# Fitting a minibinder to a bacterial PIN domain

How do you cover a greasy patch of protein when charged groups lie all around it? Burying hydrocarbon is favorable, but taking water away from a charge is costly unless something replaces it. That is the problem at our site on a bacterial PIN domain protein, and we approach it with a helical minibinder of 89 residues.

Here is the target: MRDRIFIDTNILIYSISKNCQKCEIARQILIDNADLITLSSQVINEFINVCIKKKILSEELTFMYANEFMDIFDFYIISKKEIRLAISIKQRYGFSYWDSLIIASALESGSSVLYTEDLHHNQKIENSLKIINPFAKRE

And here is the starting binder: DELIELVEEFIELVKKDGLDDEEGEIIVQEAERILFFLKIFRKKFKKELEKVDDEDEKEELKKKYFELFVEYYMKKFKKKKEKYLEILQ

Co-folded model of the target and the binder:
């Protein structure tokens, strides 16, 4: 039985970008795992903010992608529970707060995998969440 | 499956016409977005179909996804295609 997969914002941004190896990898991850992917309210808000601020997409296109991502993938609402856990995770592990919130959200959503570029590949959190950098090369 | 092929053909047609201005690029961007989400939708449908062994449940699942497919993606693509054709005419 496959467990839920949580996607970090950077992966989502790569999926809509062009002309890069990471972009193709990110798109394929979303396609291959379409039935398991969960996006949180934090990830969607960060996607919108980054795409507009860095002018990755026009405002119109950014909003179209964000709405379609919420429509096609599972959506996880961040509540007080995730915020409190994020505070605890930051205190225990020393990640940035925003990374801690993503980790807390992945844990509370029941996800077994978190795809992100920013954390150590293959790191396990709380014996239940595996952090995978899909861009890490095997050697 | 038929809609993915239609979208791919539309993208190729726009690129082949040499419509190089910003309007052509915008139309291609929208078609590529629709194609990306159609591939995701197709994969989700196939994965859910694999989970069902009962023939009656398979038929009900096919009907459900066909209705979602038509309402959500066919309408979006049809609107974009009509918009492009109006610009050309």
């Amino acid at each position: 039985m496959r467990d839920r997969i949580f996607i970090d914002t950077n992966i989502l941004i790569y999926s809509i970008s062009k002309n890069c190896q990471k972009c193709e990898i990110a798109r394929q991850i979303l396609i291959d795992n379409a039935d398991l992917i969960t996006l949180s309210s934090q990830v969607i808000n960060e996607f919108i903010n980054v795409c507009i601020k860095k002018k990755i997409l026009s405002e119109e296109l950014t909003f179209m992608y964000a709405n379609e991502f919420m429509d096609i993938f599972d959506f996880y609402i961040i509540s007080k529970k995730e915020i409190r856990l994020a505070i605890s995770i930051k205190q225990r592990y020393g990640f940035s707060y925003w990374d801690s919130l993503i980790i807390a959200s992945a844990l509370e959503s029941g996800s077994s995998v978190l795809y992100t570029e920013d954390l150590h590949h293959n790191q396990k959190i709380e014996n239940s969440l595996k952090i995978i950098n899909p861009f890490a090369k095997r050697e | 499956d038929e809609l993915i092929e239609l979208v791919e053909e539309f993208i190729e047609l726009v690129k082949k016409d040499g419509l190089d201005d910003e309007e052509g690029e915008i139309i291609v961007q929208e078609a590529e977005r629709i194609l990306f989400f159609l591939k995701i939708f197709r994969k989700k449908f196939k994965k859910e179909l694999e989970k069902v062994d009962d023939e009656d449940e398979k038929e009900e699942l096919k009907k459900k996804y066909f209705e979602l497919f038509v309402e959500y993606y066919m309408k979006k693509f049809k609107k974009k295609k009509e918009k492009y054709l109006e610009i050309l005419q």

Every structure and binding outcome here is a computer prediction, and none comes from an assay. A script makes swaps in the best binder so far, the parent, and they carry forward only when the design becomes the new parent.

## The second and third helices

The starting binder has no reliable placement on the target, so we cannot yet say what its residues touch. We begin with E30->L in the second helix. The design is a poorer predicted binder. It too lacks a placement, leaving no contacts to explain why.

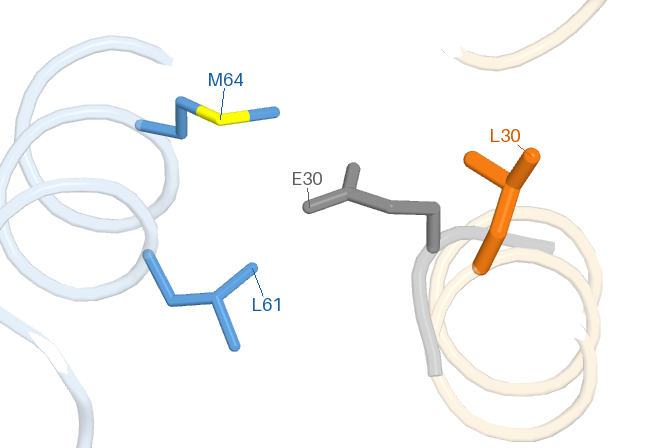
E30->L near target L61 and M64, with the old side chain gray, the new one orange and target residues blue. Throughout, dashed lines are the polar contacts of just the one model drawn; the description keeps to bonds found in a majority of the models.

Next, K51->M + K76->N removes a lysine from both the second and third helices. As a predicted binder, this is about equal to the parent, and its position remains uncertain.

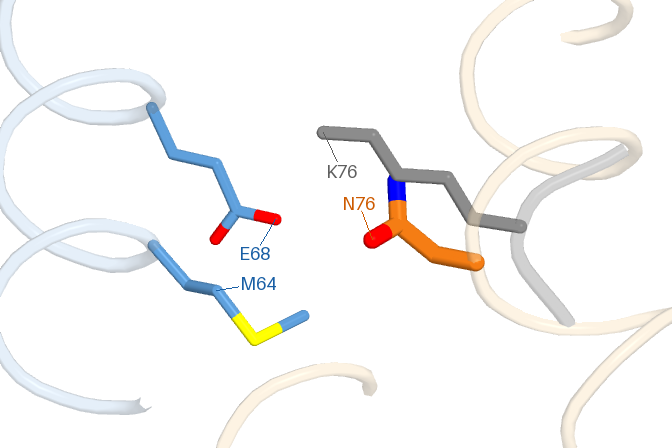
K76->N near target M64 and E68.

What about K43->R, which keeps a positive charge in the second helix? We get neither a better nor a poorer predicted binder, and still no defined interface.

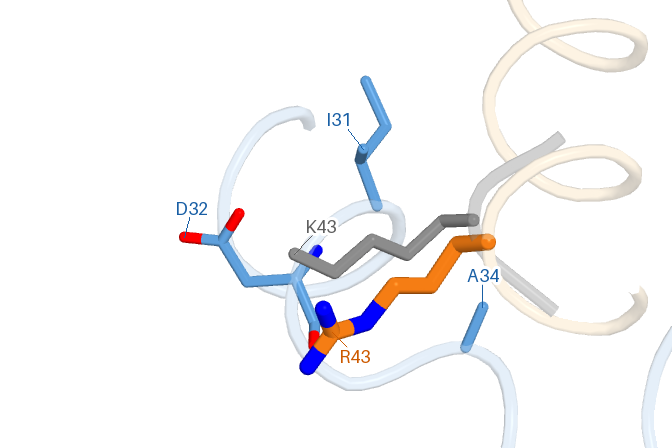
K43->R near target I31, D32 and A34.

R33->W + K43->P + K80->G puts tryptophan and proline into the second helix and glycine into the third. The result is a poorer predicted binder, again unplaced. Proline and glycine tend to destabilize helices, which may contribute.

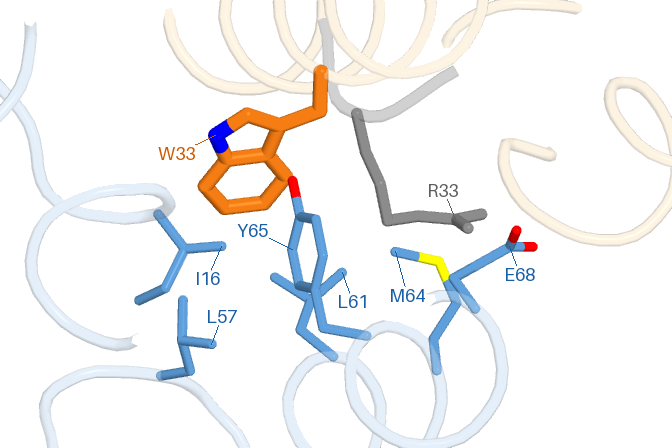
R33->W near target I16, L61, Y65 and E68.

With I40->A + F41->A, neighboring hydrophobic side chains in the second helix shrink to methyl groups. This is a better predicted binder and becomes the parent. We now have a credible complex, with binder A40 against target F73 and binder A41 grazing target I72. Perhaps one or both larger side chains keep the helix from seating.

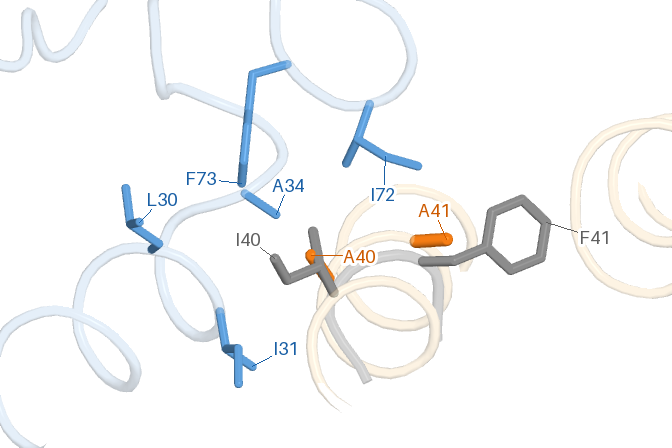
I40->A + F41->A near target I31, I72 and F73.

## The middle of the interface and its rim

Binder R33 lies against target Y65 and forms a salt bridge with target E68. The swap R33->N gives a better predicted binder, and we keep it. The asparagine hydrogen-bonds to the target's Y65 and I16 backbone. Nearby, binder Q29 gains hydrogen bonds to the backbone of target S17 and N19, and binder F36 reaches target S15. A short polar side chain probably allows a closer fit here.

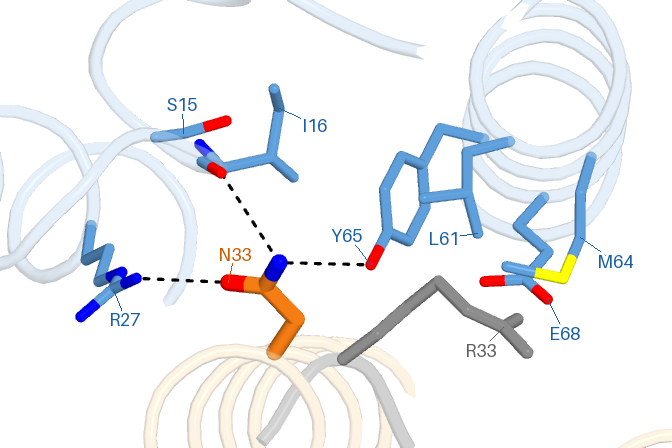
R33->N near target I16, Y65 and E68.

Now take K43->R + F66->Y + L68->K. Binder K43 hydrogen-bonds to the backbone of target D32 and touches target A34, while the other two have no lasting contact. The design is a better predicted binder, so all three carry forward. The arginine keeps those contacts and also leans on target D32, and binder K68 meets target D71. Positive charge plausibly suits this acidic rim, though we cannot credit any single swap.

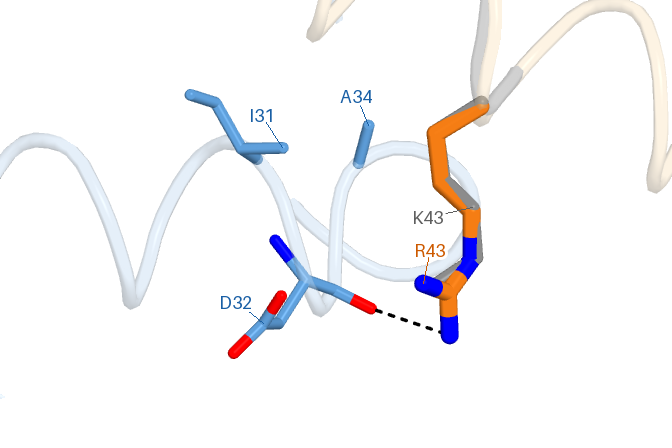
K43->R beside target I31, D32 and A34.

In E32->P + F37->K + K76->A, the old glutamate only brushes target N19. The phenylalanine sits among target I16, Y65, E68, F69 and I72, and the lysine touches target M64 and pairs with target E68. This is a much poorer predicted binder, with no dependable placement. Putting a charge into a largely hydrophobic patch is a likely cause, but so are the proline and the lost salt bridge.

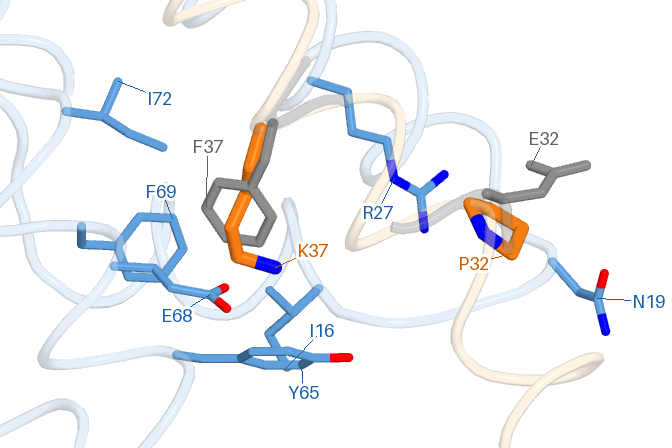
E32->P + F37->K near target I16, N19, Y65, F69 and I72.

## The aromatic side chains and their neighbors

Consider K47->E + F69->I + Y72->W. Binder K47 touches target D35, binder F69 covers target D71 and I72, and binder Y72 hydrogen-bonds to target E68. We get a poorer predicted binder. The new glutamate pairs with target R2 but sits near the negative target D35, the isoleucine loses contact, and the tryptophan touches target E68 without a hydrogen bond. Any of these swaps could be responsible.

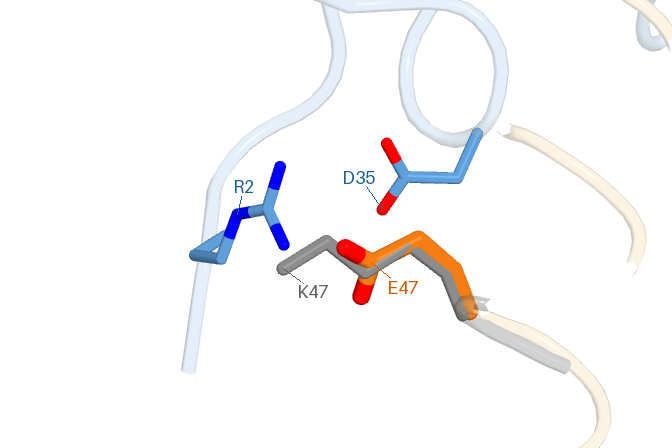
K47->E near target R2 and D35.

E32->L + K47->E + Y73->W again changes the residues by target N19 and D35, along with a tyrosine that hydrogen-bonds to target E68. It is also a poorer predicted binder. The tryptophan keeps that bond and reaches target M64, but binder Y72 loses contact with target E68, and binder K76 loses its salt bridge. Those losses may matter, as may the recurring repulsion between binder E47 and target D35.

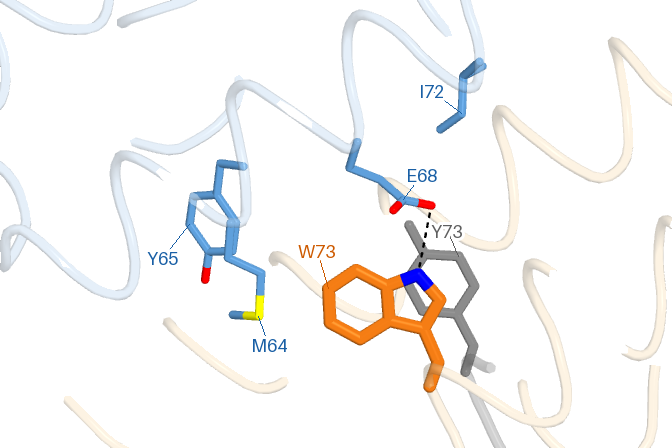
Y73->W near target M64, Y65, E68 and I72.

Then comes E25->D + F36->K + Y72->F. Binder E25 pairs with target K18, binder F36 nestles among target S15, R27, L30, I31 and F69, and binder Y72 bonds to target E68. The design is a far poorer predicted binder and has no settled position. I suspect the lysine, since burying its charge in place of a ring should be costly, but the swaps are not separated.

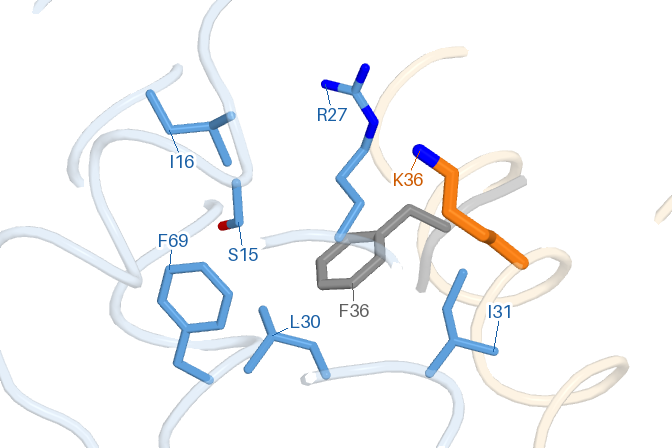
F36->K near target S15, R27, L30, I31 and F69.

E32->L + F37->V + K39->I replaces the glutamate by target N19, the ring between target I16 and I72, and a lysine resting on target I31. Here too we have a much poorer predicted binder that cannot be reliably placed. Both designs lacking binder F37 lose their placement, which suggests that this position needs bulk as well as hydrophobicity, although both carry other swaps.

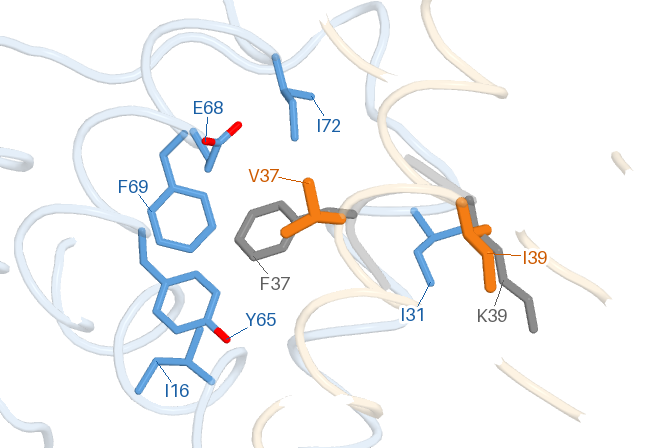
F37->V + K39->I near target I16, I31, Y65, F69 and I72.

## The first helix and the edges of the site

L3->I changes a first-helix residue with no persistent target contact. It makes a better predicted binder, our new parent. The isoleucine also stays off the target, while binder A40 gains contact with target I31. The effect may be indirect, and the contacts do not really explain it.

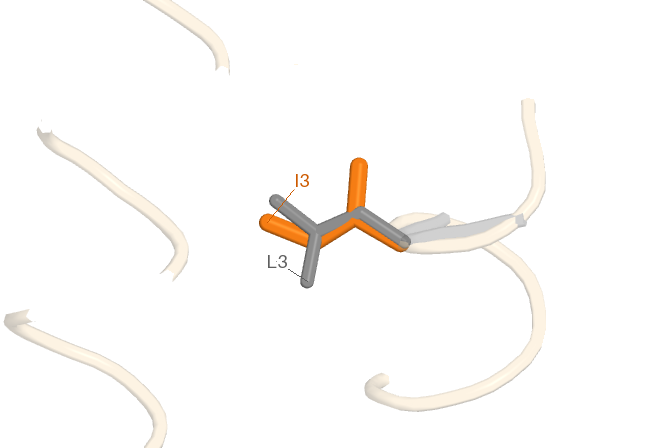
L3->I, with no target residue near enough to draw.

In E22->D + Q29->F + Y73->F, binder E22 has no regular partner, binder Q29 hydrogen-bonds to the backbone of target S17, and binder Y73 bonds to target E68. The combination is a far poorer predicted binder. Binder F29 spreads over target I16, S17, K18 and L57, but binder F73 lets go of the target, and binder K68 and F69 lose target D71. The third helix seems to have loosened its hold.

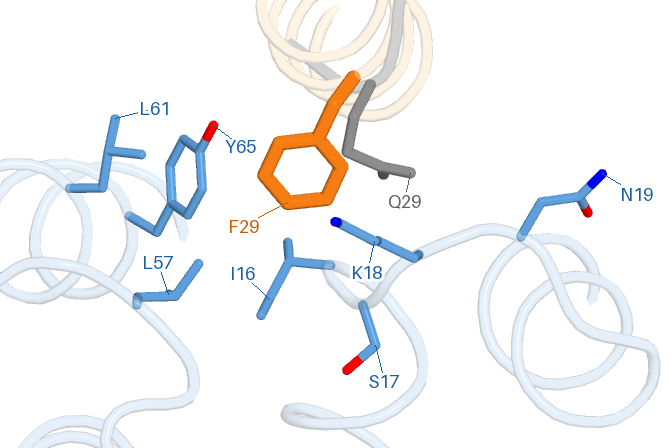
Q29->F near target I16, S17, K18 and L57.

E22->D + G24->R + Q29->F repeats two of those swaps, again giving up the bond to target S17, and replaces a glycine that makes no lasting contact. This one is a better predicted binder and becomes the parent. Binder F29 covers the same patch, binder E30 meets target L61, and binder D22 and R24 stay clear. The ring may help by burying more surface, and the comparison casts suspicion on Y73->F in the previous design.

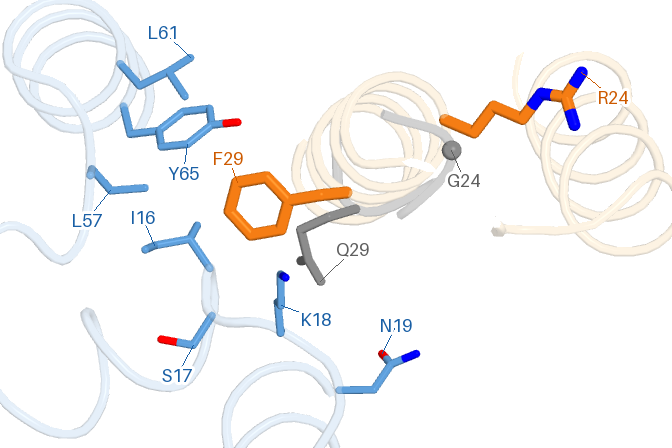
G24->R + Q29->F, with target I16, S17, K18 and L57.

D53->S + Y73->F changes a loop residue off the interface and the tyrosine bonded to target E68. A much poorer predicted binder results. The phenylalanine still touches target E68 but cannot hydrogen-bond to it. That bond probably matters: both designs with this swap fall sharply, while the tryptophan design, which keeps the bond, falls less. None changes this position alone, however.

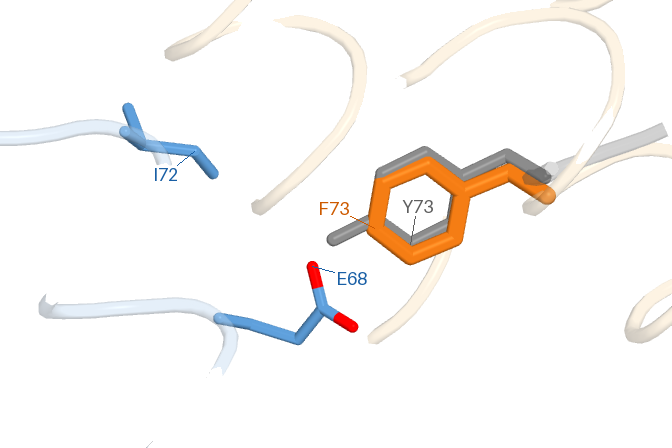
Y73->F near target E68 and I72.

## Around the second helix

E30->L + V52->I + K62->R alters the glutamate lying on target L61, plus loop and third-helix residues without stable target contacts. It is a comparable predicted binder, so the parent stays. Leucine touches target L61 too, suggesting that this contact does not depend on charge.

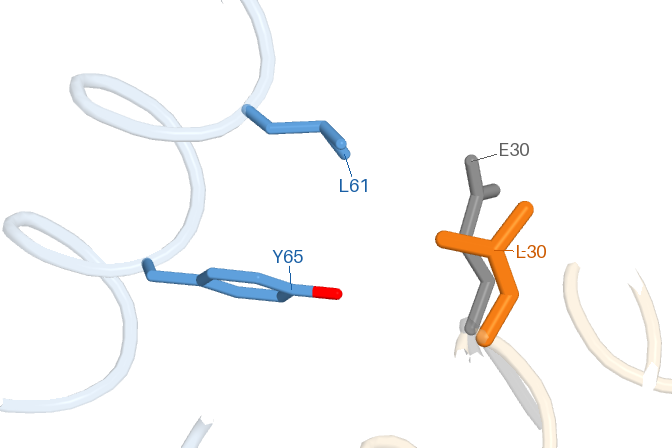
E30->L near target L61 and Y65.

Binder I34 makes no sustained contact with the target, and I34->Q turns it polar. The design is a far poorer predicted binder. Glutamine makes no such contact either, and binder K44 slips off target D35. The previous design loses that same contact harmlessly, so a likelier explanation is that isoleucine supports the binder's own fold.

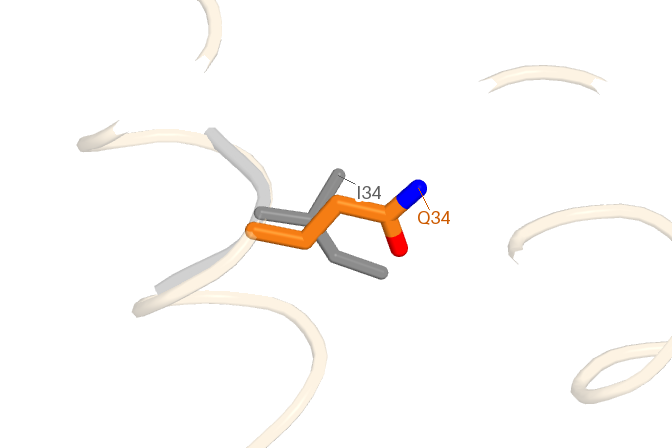
I34->Q, with no target residue near enough to draw.

I27->L exchanges another isoleucine off the interface for its isomer. As a predicted binder it is essentially unchanged, and we keep the parent. Binder E30 leaves target L61 and binder N33 loses its bond to the target I16 backbone, so neither contact appears essential.

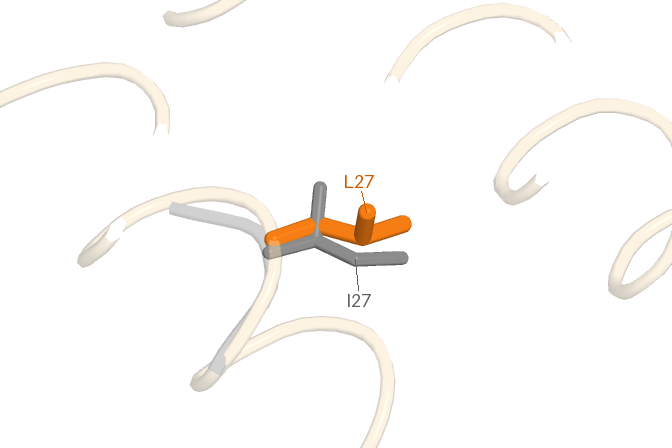
I27->L, with no target residue in drawing range.

## The whole interface

The best design carries L3->I + E22->D + G24->R + Q29->F + R33->N + I40->A + F41->A + K43->R + F66->Y + L68->K. It is a far better predicted binder than the start, with a confidently modelled interface.

Here is its sequence: DEIIELVEEFIELVKKDGLDDDEREIIVFEAENILFFLKAARRKFKKELEKVDDEDEKEELKKKYYEKFVEYYMKKFKKKKEKYLEILQ

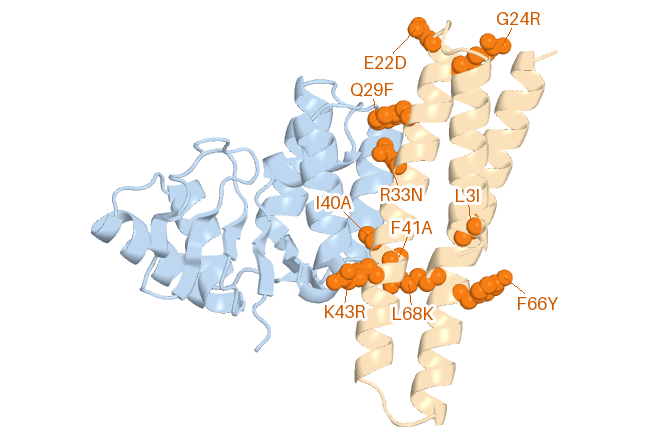
The final complex, with the target pale blue, the binder pale orange and side chains that differ from the start as orange spheres.

So what does this target want? On the binder's second helix, the predictions favor large hydrophobic rings at F36 and F37, over the patch formed by target I16, L30, I31, Y65, F69 and I72. They favor small neighbors, with alanines at binder positions 40 and 41 and a short polar N33 by target Y65. Binder F29 extends the covered surface toward target L57.

At the rim, the favored designs meet target E68 with hydrogen bonds from binder Y72 and Y73 and a salt bridge from binder K76. They also set the binder's positive R43, K44, K47 and K68 along target D32, D35, D71 and D74.

Mostly on the evidence of combined swaps, the predictions argue against charging binder F36 or F37, shrinking the latter, removing the hydroxyl of binder Y73, placing an acid beside target D35, or putting proline in the second helix. They also favor keeping binder I34 hydrophobic, even though it makes no lasting contact with the target.